# A nanobody against a DUF861 domain-containing protein from Subtercola

Target sequence: MTPMNEEFDRVRDTNTADAPWEPIDEVDVVGGHPSTRTLLLFESAGPVEAGIWEMSEGAARDVEVDEVCLILAGRASLAINDHPPVEIAAGSFVTLRAGDRTVWTVHQSLRKLYIVTTL

Starting nanobody, numbered sequentially along the chain: EVQLVESGGGLVQAGDSLRLSCTASGRDFDNYAFAWFRQAPGKEREFVSVIRLSTGSTDYADSVRGRFSISADSAKNTVYLQMNSLKPEDTAVYYCAVSRNIPFVKMKYPEYLKHWGQGTQVTVSS

Predicted structure:
């Protein structure tokens, strides 16, 4: 296997049709039968990871890393730590900190552009 | 369910090499990311190395960078850790862990990982 982290194409198609959906681990499911899929767009040693992440209808908990993301499509509510859920949809910009405990409740398949980096 | 079996540990002298293997059961081996962790007596598990099989991307803990190399053989459903220039401080139980559909950075922290092998002992004498 050849390492591929040295260079990415400068212009990327963000179509996720060929990325497989994977069920969310049952221990993290809060409701329904949600799945996720991910398309990696960019990765560097600096470290930066950027990609498209999607989640189908359902609800799941997660523990986050430092991330910013832009919601591209869908409808969901997002609860961060002990704060009340906030509705998110296309155009929502979300900031997450390492250690944030979240619940993502997806009403219509959610699609986000994410950027994960060490701050 | 994915099952992981580590092998290849043993007792060696400082400066020797060893190759660990982690064989995974199940389908779609190339959709996983794999990480190696190690745990010395009285210490917490610490990150050693990670590979994202879909891209071939790799990373290493600073303490092993340049000495250890992670690779995979999809035909055998196996991830390898080649450990060169071993030191007594590399003595530990080595564990492999696997996940998919999580950010690569999460593979470096054991609290995000749910699927682990049983471990294989590596002992490096001076």

All structures and binding effects described here, however plausible, are computed predictions and have not been measured.

## CDR2 and CDR3 at the acidic surface

The first design swaps arginine 52 to valine in CDR2 and is inferior by the score. The arginine packs against target Leu40 and forms salt bridges with Glu43 and Glu49. Valine, short and uncharged, keeps no stable contact, and small gains in CDR3 apparently cannot compensate.

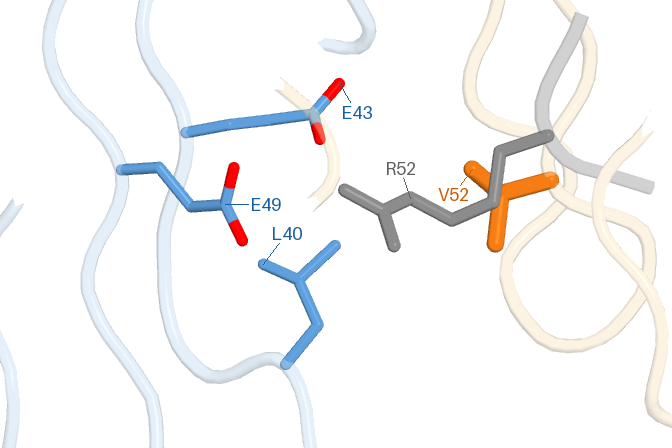
Arginine 52 to valine near target Leu40, Glu43 and Glu49, with the old side chain gray, the new one orange and target residues blue. Here and below, any dashes link polar atoms that lie close in one sampled model; a bond that most other predictions lack is treated as absent in the text.

Swapping leucine 53 to alanine in CDR2, with arginine 100 to asparagine and tyrosine 112 to proline in CDR3, also gives an inferior score. Binder Arg100 had paired with target Glu22, and Tyr112 had rested on target Val63 and Val65. No reliable pose emerges, so the cause cannot be traced.

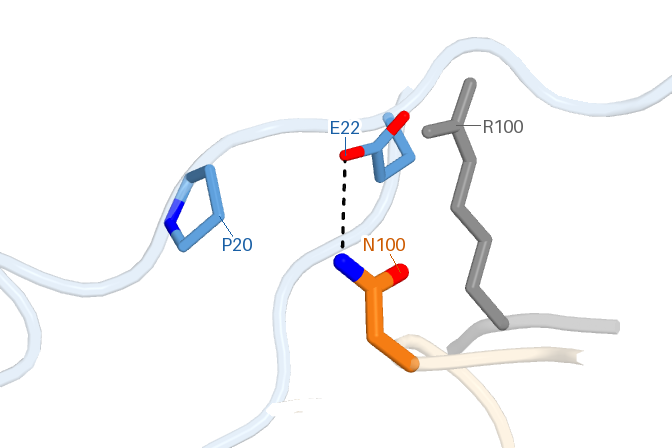
Arginine 100 to asparagine beside target Pro20 and Glu22.

Leucine 53 to arginine, arginine 100 to glutamate and, also in CDR3, valine 105 to alanine together score as inferior. The glutamate puts a negative charge near target Glu22, where repulsion is likely. The alanine still touches target Val65 but no longer reaches Val116, while position 53 stays out of steady contact.

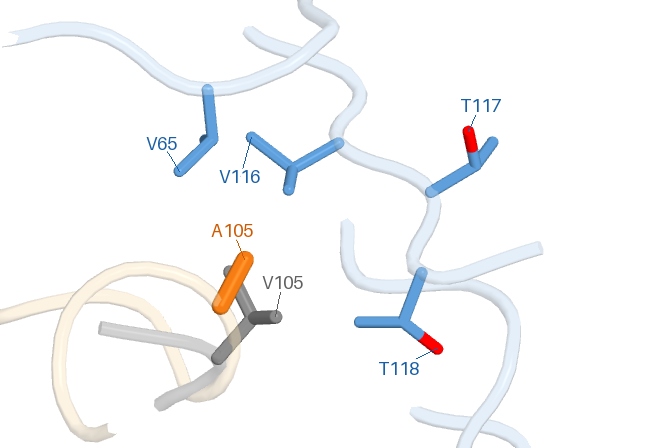
Valine 105 to alanine near target Val65 and Val116.

A design with isoleucine 51 to asparagine in CDR2, arginine 52 to glutamine and tyrosine 112 to arginine is far inferior by the score. Its placement on the target is too uncertain to interpret. Chemically, it removes the partner of target Glu43 and Glu49 and puts a charge where a ring had covered the target's valines.

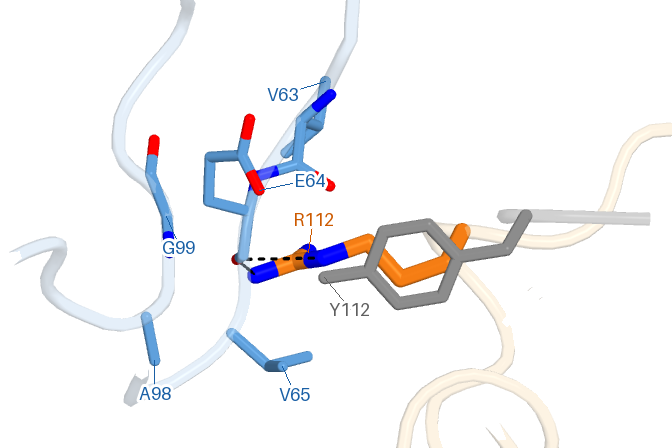
Tyrosine 112 to arginine near target Val63, Glu64 and Val65.

## CDR1 and its neighboring loops

Asparagine 31 to tyrosine, in CDR1, is superior by the score and becomes the working design. The asparagine only grazes target Pro20 and Glu22, whereas the tyrosine packs on Pro20 and hydrogen-bonds to the backbone of Asp18. Binder Asn101 also settles against target Thr36, Arg37 and Thr38, so part of the benefit may be indirect.

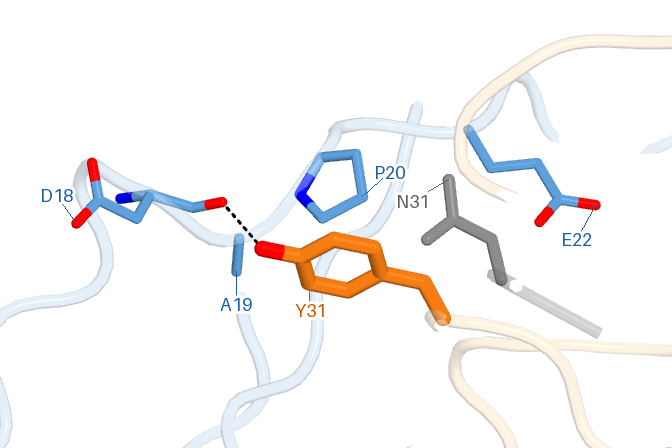
Asparagine 31 to tyrosine beside target Asp18, Pro20 and Glu22.

The next design combines tyrosine 31 to phenylalanine, arginine 100 to tyrosine and, in CDR3, isoleucine 102 to phenylalanine; its score is inferior. The pose shifts, and Phe31, which lacks the hydroxyl, loses hold of target Asp18 and Pro20. Binder Tyr100 packs on target Pro20 and Glu22 but cannot form a salt bridge. Position 102 still only brushes target Glu49.

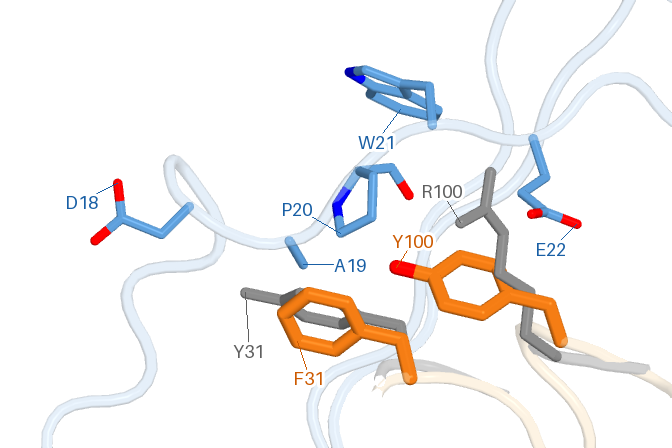
Arginine 100 to tyrosine and tyrosine 31 to phenylalanine near target Asp18, Pro20 and Glu22.

Threonine 55 to serine in CDR2, isoleucine 102 to methionine and valine 105 to leucine are jointly inferior by the score. In a shifted pose, the leucine leaves target Val65 for Pro47 and Val116 through Thr118, and the methionine finds no steady partner. Target Glu43 loses its hydrogen bond to binder position 55 and its salt bridge to binder Arg52, which may outweigh the new packing.

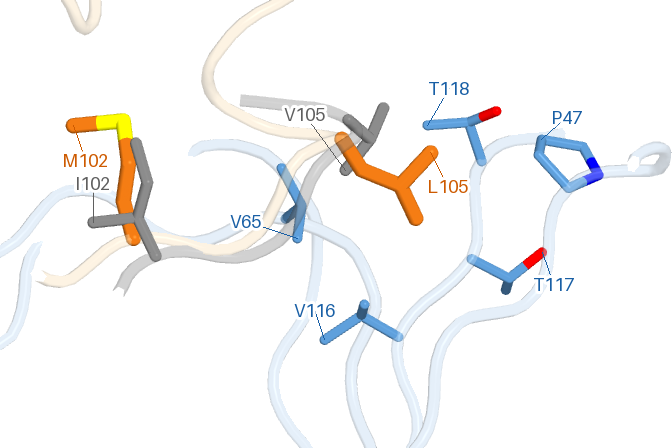
Valine 105 to leucine and isoleucine 102 to methionine, with target Pro47, Val65 and Val116 to Thr118.

With arginine 52 to proline, threonine 55 to asparagine and valine 105 to threonine, the score is far inferior. The original residues engaged target Glu43, Glu49 and Val65, and without them no dependable pose is found. Proline removes a charge and constrains the backbone, but its share of the loss is unknown.

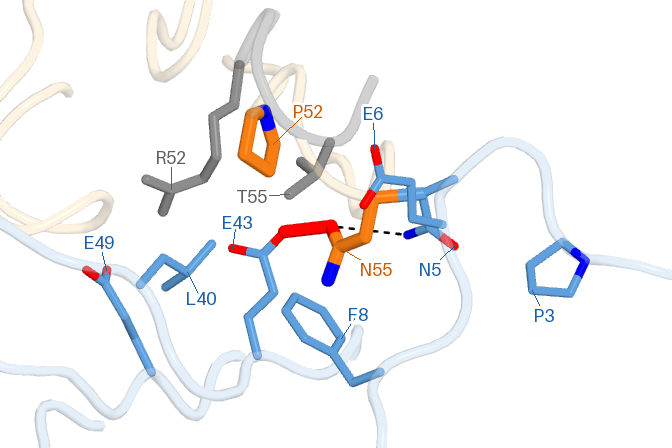
Threonine 55 to asparagine and arginine 52 to proline near target Leu40, Glu43 and Glu49.

Aspartate 28 to threonine in CDR1, with arginine 100 to glutamine and phenylalanine 104 to valine in CDR3, yields an inferior score. The glutamine touches target Glu22 without a salt bridge, and binder Asn101 loses its contacts along target Thr36 to Thr38. The threonine makes no lasting contact. Position 104 keeps its hydrogen bond to target Glu49, which comes from the binder's backbone.

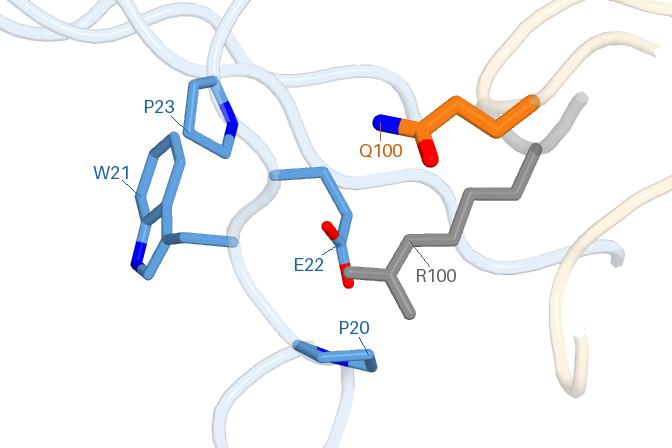
Arginine 100 to glutamine beside target Pro20 and Glu22.

Another design carries arginine 52 to asparagine, asparagine 101 to threonine and isoleucine 102 to arginine, and is inferior by the score. The pose moves, and the new Arg102 takes over the salt bridge to target Glu49, while binder Asn52 hydrogen-bonds to Glu43. Binder Thr101, however, loses the target's Thr36 to Thr38 strand. Relocating the charge does not appear to cover these losses.

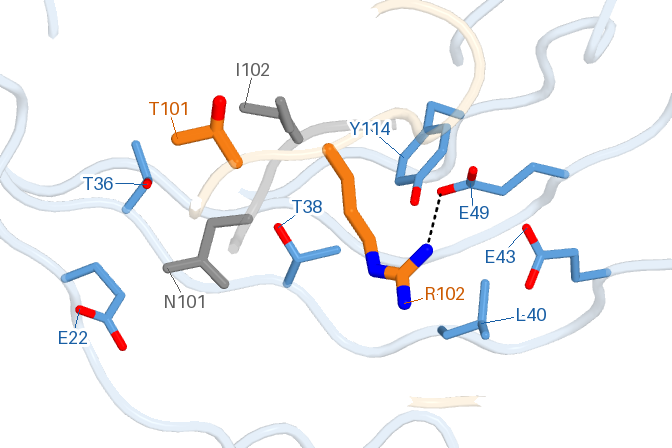
Asparagine 101 to threonine and isoleucine 102 to arginine near target Thr36, Thr38, Leu40 and Glu49.

Aspartate 28 to leucine, on its own, proves far inferior by the score. The aspartate scarcely meets target Pro20, while the leucine packs on Glu22 in an altered pose. Binder Arg52 leaves target Leu40, and binder Asn101 leaves Thr36, although binder Arg100 gains a salt bridge to Asp25. A peripheral swap seems able to disturb the whole fit.

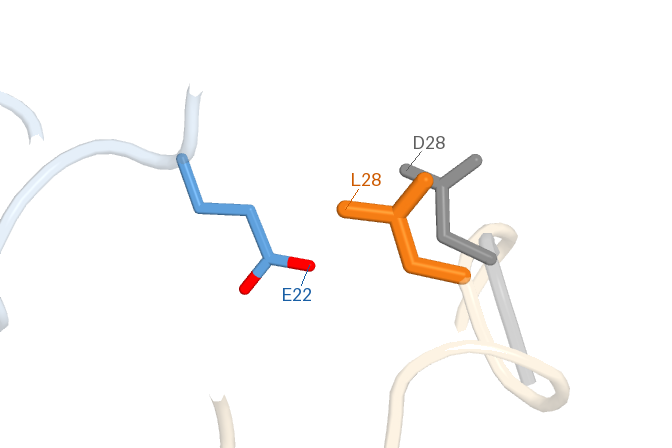
Aspartate 28 to leucine near target Glu22, with the old binder laid onto the new pose.

## The Val65 patch and the Glu43 region

Glycine 56 to proline in CDR2, phenylalanine 104 to threonine and tyrosine 112 to phenylalanine make a design whose score is far inferior. The proline touches target Met4, and position 104 retains its backbone bond. Binder Phe112 still covers target Val63 and Val65 but drops the hydrogen bond to the Glu64 backbone. Perhaps more important, binder Arg52 loses its salt bridges and Val105 comes off target Val65.

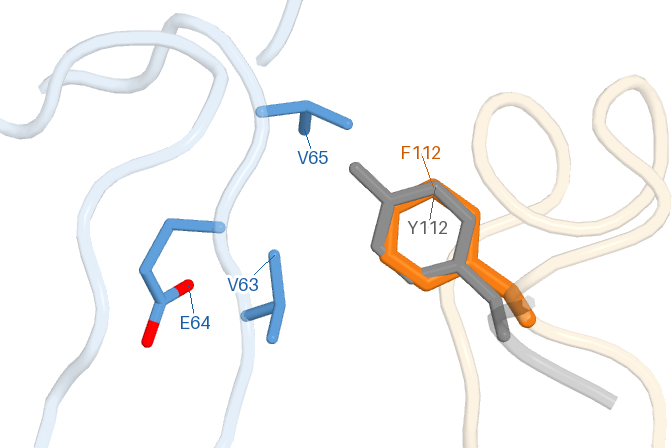
Tyrosine 112 to phenylalanine beside target Val63, Glu64 and Val65.

Valine 105 to isoleucine is about level by the score, and the working design keeps valine. Isoleucine preserves the packing on target Val65 and reaches Thr118 as well. The site seems to accept a slightly larger branched side chain without rewarding it.

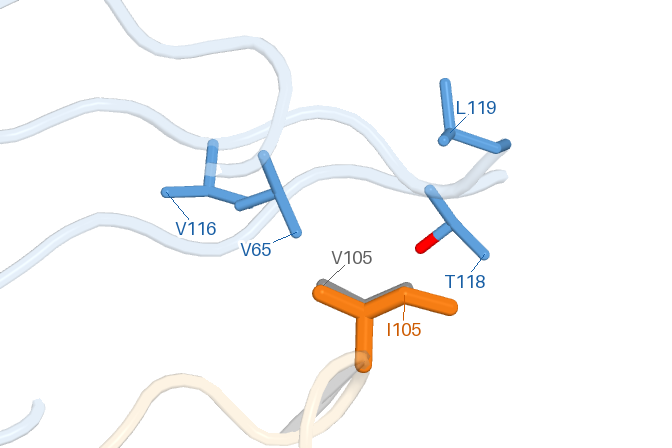
Valine 105 to isoleucine near target Val65 and Thr118.

Tyrosine 31 to asparagine, leucine 53 to alanine and, in CDR2, serine 57 to arginine leave the score essentially unchanged and are not kept. Position 31 gives up target Asp18 and Pro20, and position 53 remains uninvolved. Where the serine hydrogen-bonded to target Glu43, the arginine forms a salt bridge and also reaches the backbone of Ser44 and Gly46. This gain plausibly offsets the lost tyrosine.

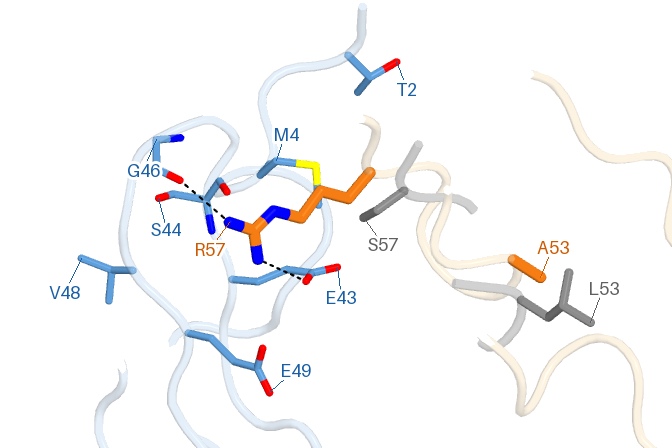
Serine 57 to arginine and leucine 53 to alanine, with target Glu43, Ser44 and Gly46.

## Polar contacts and charge across the loops

Asparagine 101 to lysine is far inferior by the score. The asparagine lies along target Thr36, Arg37 and Thr38 and hydrogen-bonds to that strand's backbone. Lysine packs on target Glu22 instead, and binder Arg52 slips off Leu40. A compact polar amide seems to suit this spot better than a long positive side chain.

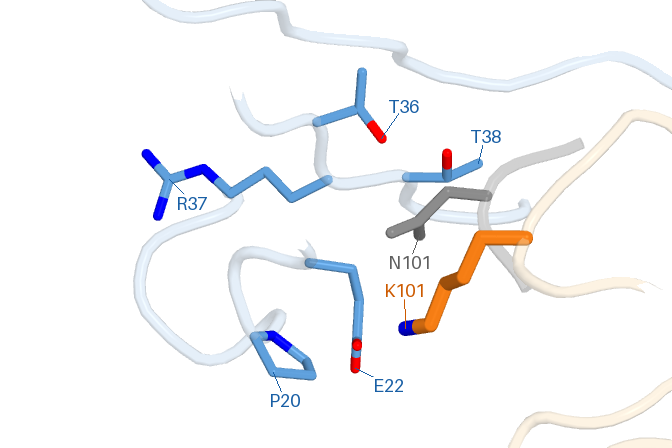
Asparagine 101 to lysine near target Glu22 and Thr36 to Thr38.

Swapping only arginine 100 to threonine gives an inferior score. The packing on target Pro20 and the salt bridge to Glu22 disappear, leaving a glancing contact with Glu22. This isolated swap suggests that arginine's reach and charge are useful here, as the combined designs had hinted.

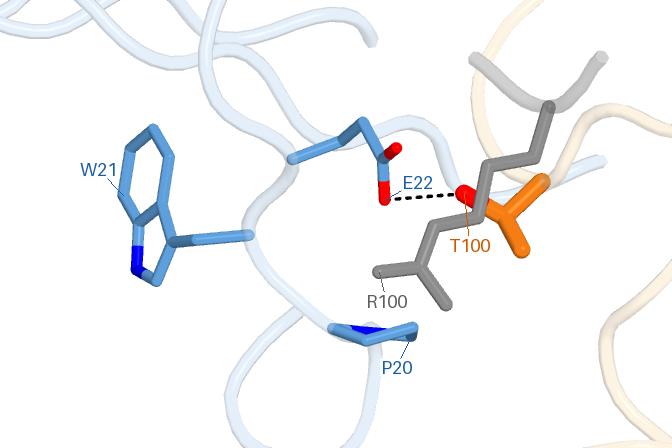
Arginine 100 to threonine beside target Pro20 and Glu22.

For arginine 52 to aspartate, the score is far inferior. The model cannot place this binder with confidence. Repulsion is a reasonable inference, since a negative charge replaces the positive one that paired with target Glu43 and Glu49.

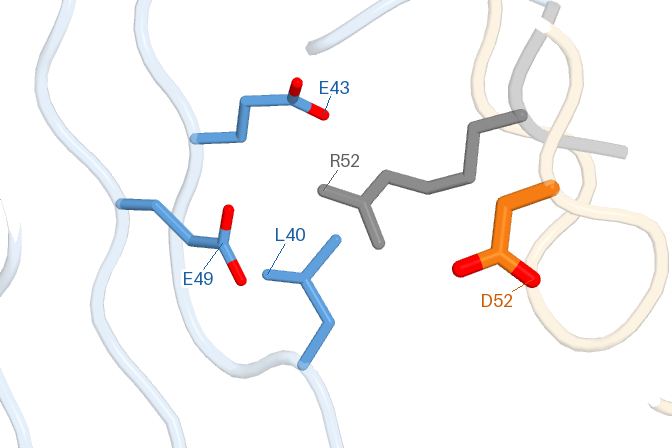
Arginine 52 to aspartate near target Leu40, Glu43 and Glu49.

Tyrosine 31 to arginine, serine 57 to lysine and tyrosine 112 to methionine are together superior by the score, and all enter the working design. The lysine packs on target Glu43 and hydrogen-bonds to the backbone of Ser44 and Gly46. Binder Arg31 keeps the packing on target Pro20, and Met112 that on Val63 and Val65, though neither retains its tyrosine's hydrogen bond. Added positive charge may suit this acidic surface, but no swap can be credited alone.

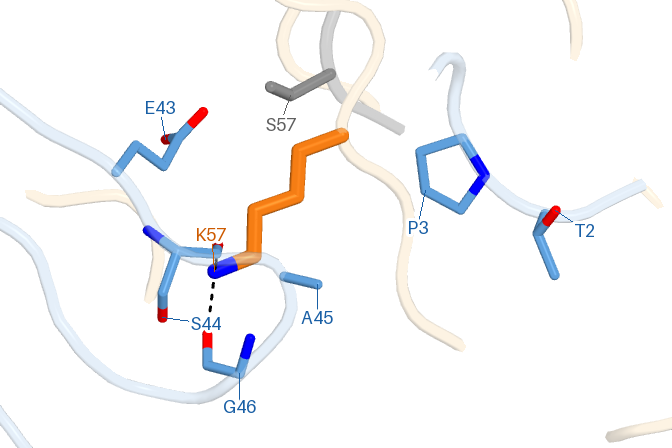
Serine 57 to lysine beside target Glu43, Ser44 and Gly46.

## What the target wants from a binder

The best design overall carries Arg31, Lys57 and Met112. It is far superior to the starting nanobody by the score, and its predicted interface is moderately confident.

Final sequence: EVQLVESGGGLVQAGDSLRLSCTASGRDFDRYAFAWFRQAPGKEREFVSVIRLSTGKTDYADSVRGRFSISADSAKNTVYLQMNSLKPEDTAVYYCAVSRNIPFVKMKYPEMLKHWGQGTQVTVSS

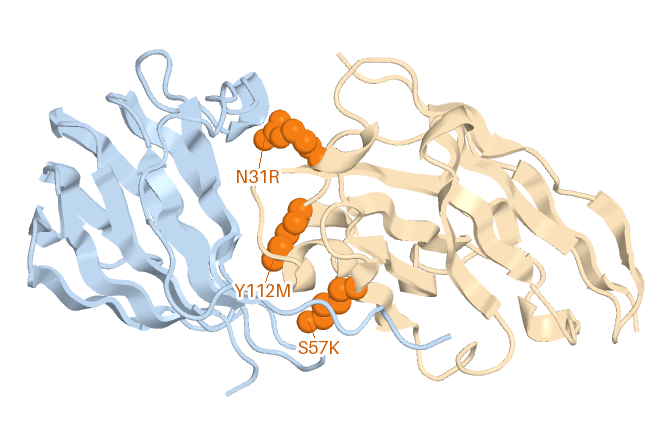
The final complex, with the target pale blue, the binder pale orange and side chains that differ from the start as orange spheres.

The predictions favor long positive side chains facing the target's acidic residues: binder Arg52 at Glu43 and Glu49, and binder Arg100 at Glu22. Lysine or arginine at binder position 57 also appears suitable, reaching the target's Ser44 to Gly46 loop. Binder Lys106 and Lys114 pair with target Asp62 and Asp28, respectively, though neither is varied here.

Elsewhere, the predictions favor a close fit: asparagine at binder position 101 against target Thr38, and tyrosine or possibly arginine at binder position 31 on target Pro20. The patch around target Val63 and Val65 takes hydrophobic packing, from valine or isoleucine at binder position 105 and tyrosine or methionine at 112.

On the binder, they argue against neutral or acidic replacements at 52 and 100, lysine at 101 and leucine at 28. New contacts seldom improve predicted binding when established ones are lost in exchange.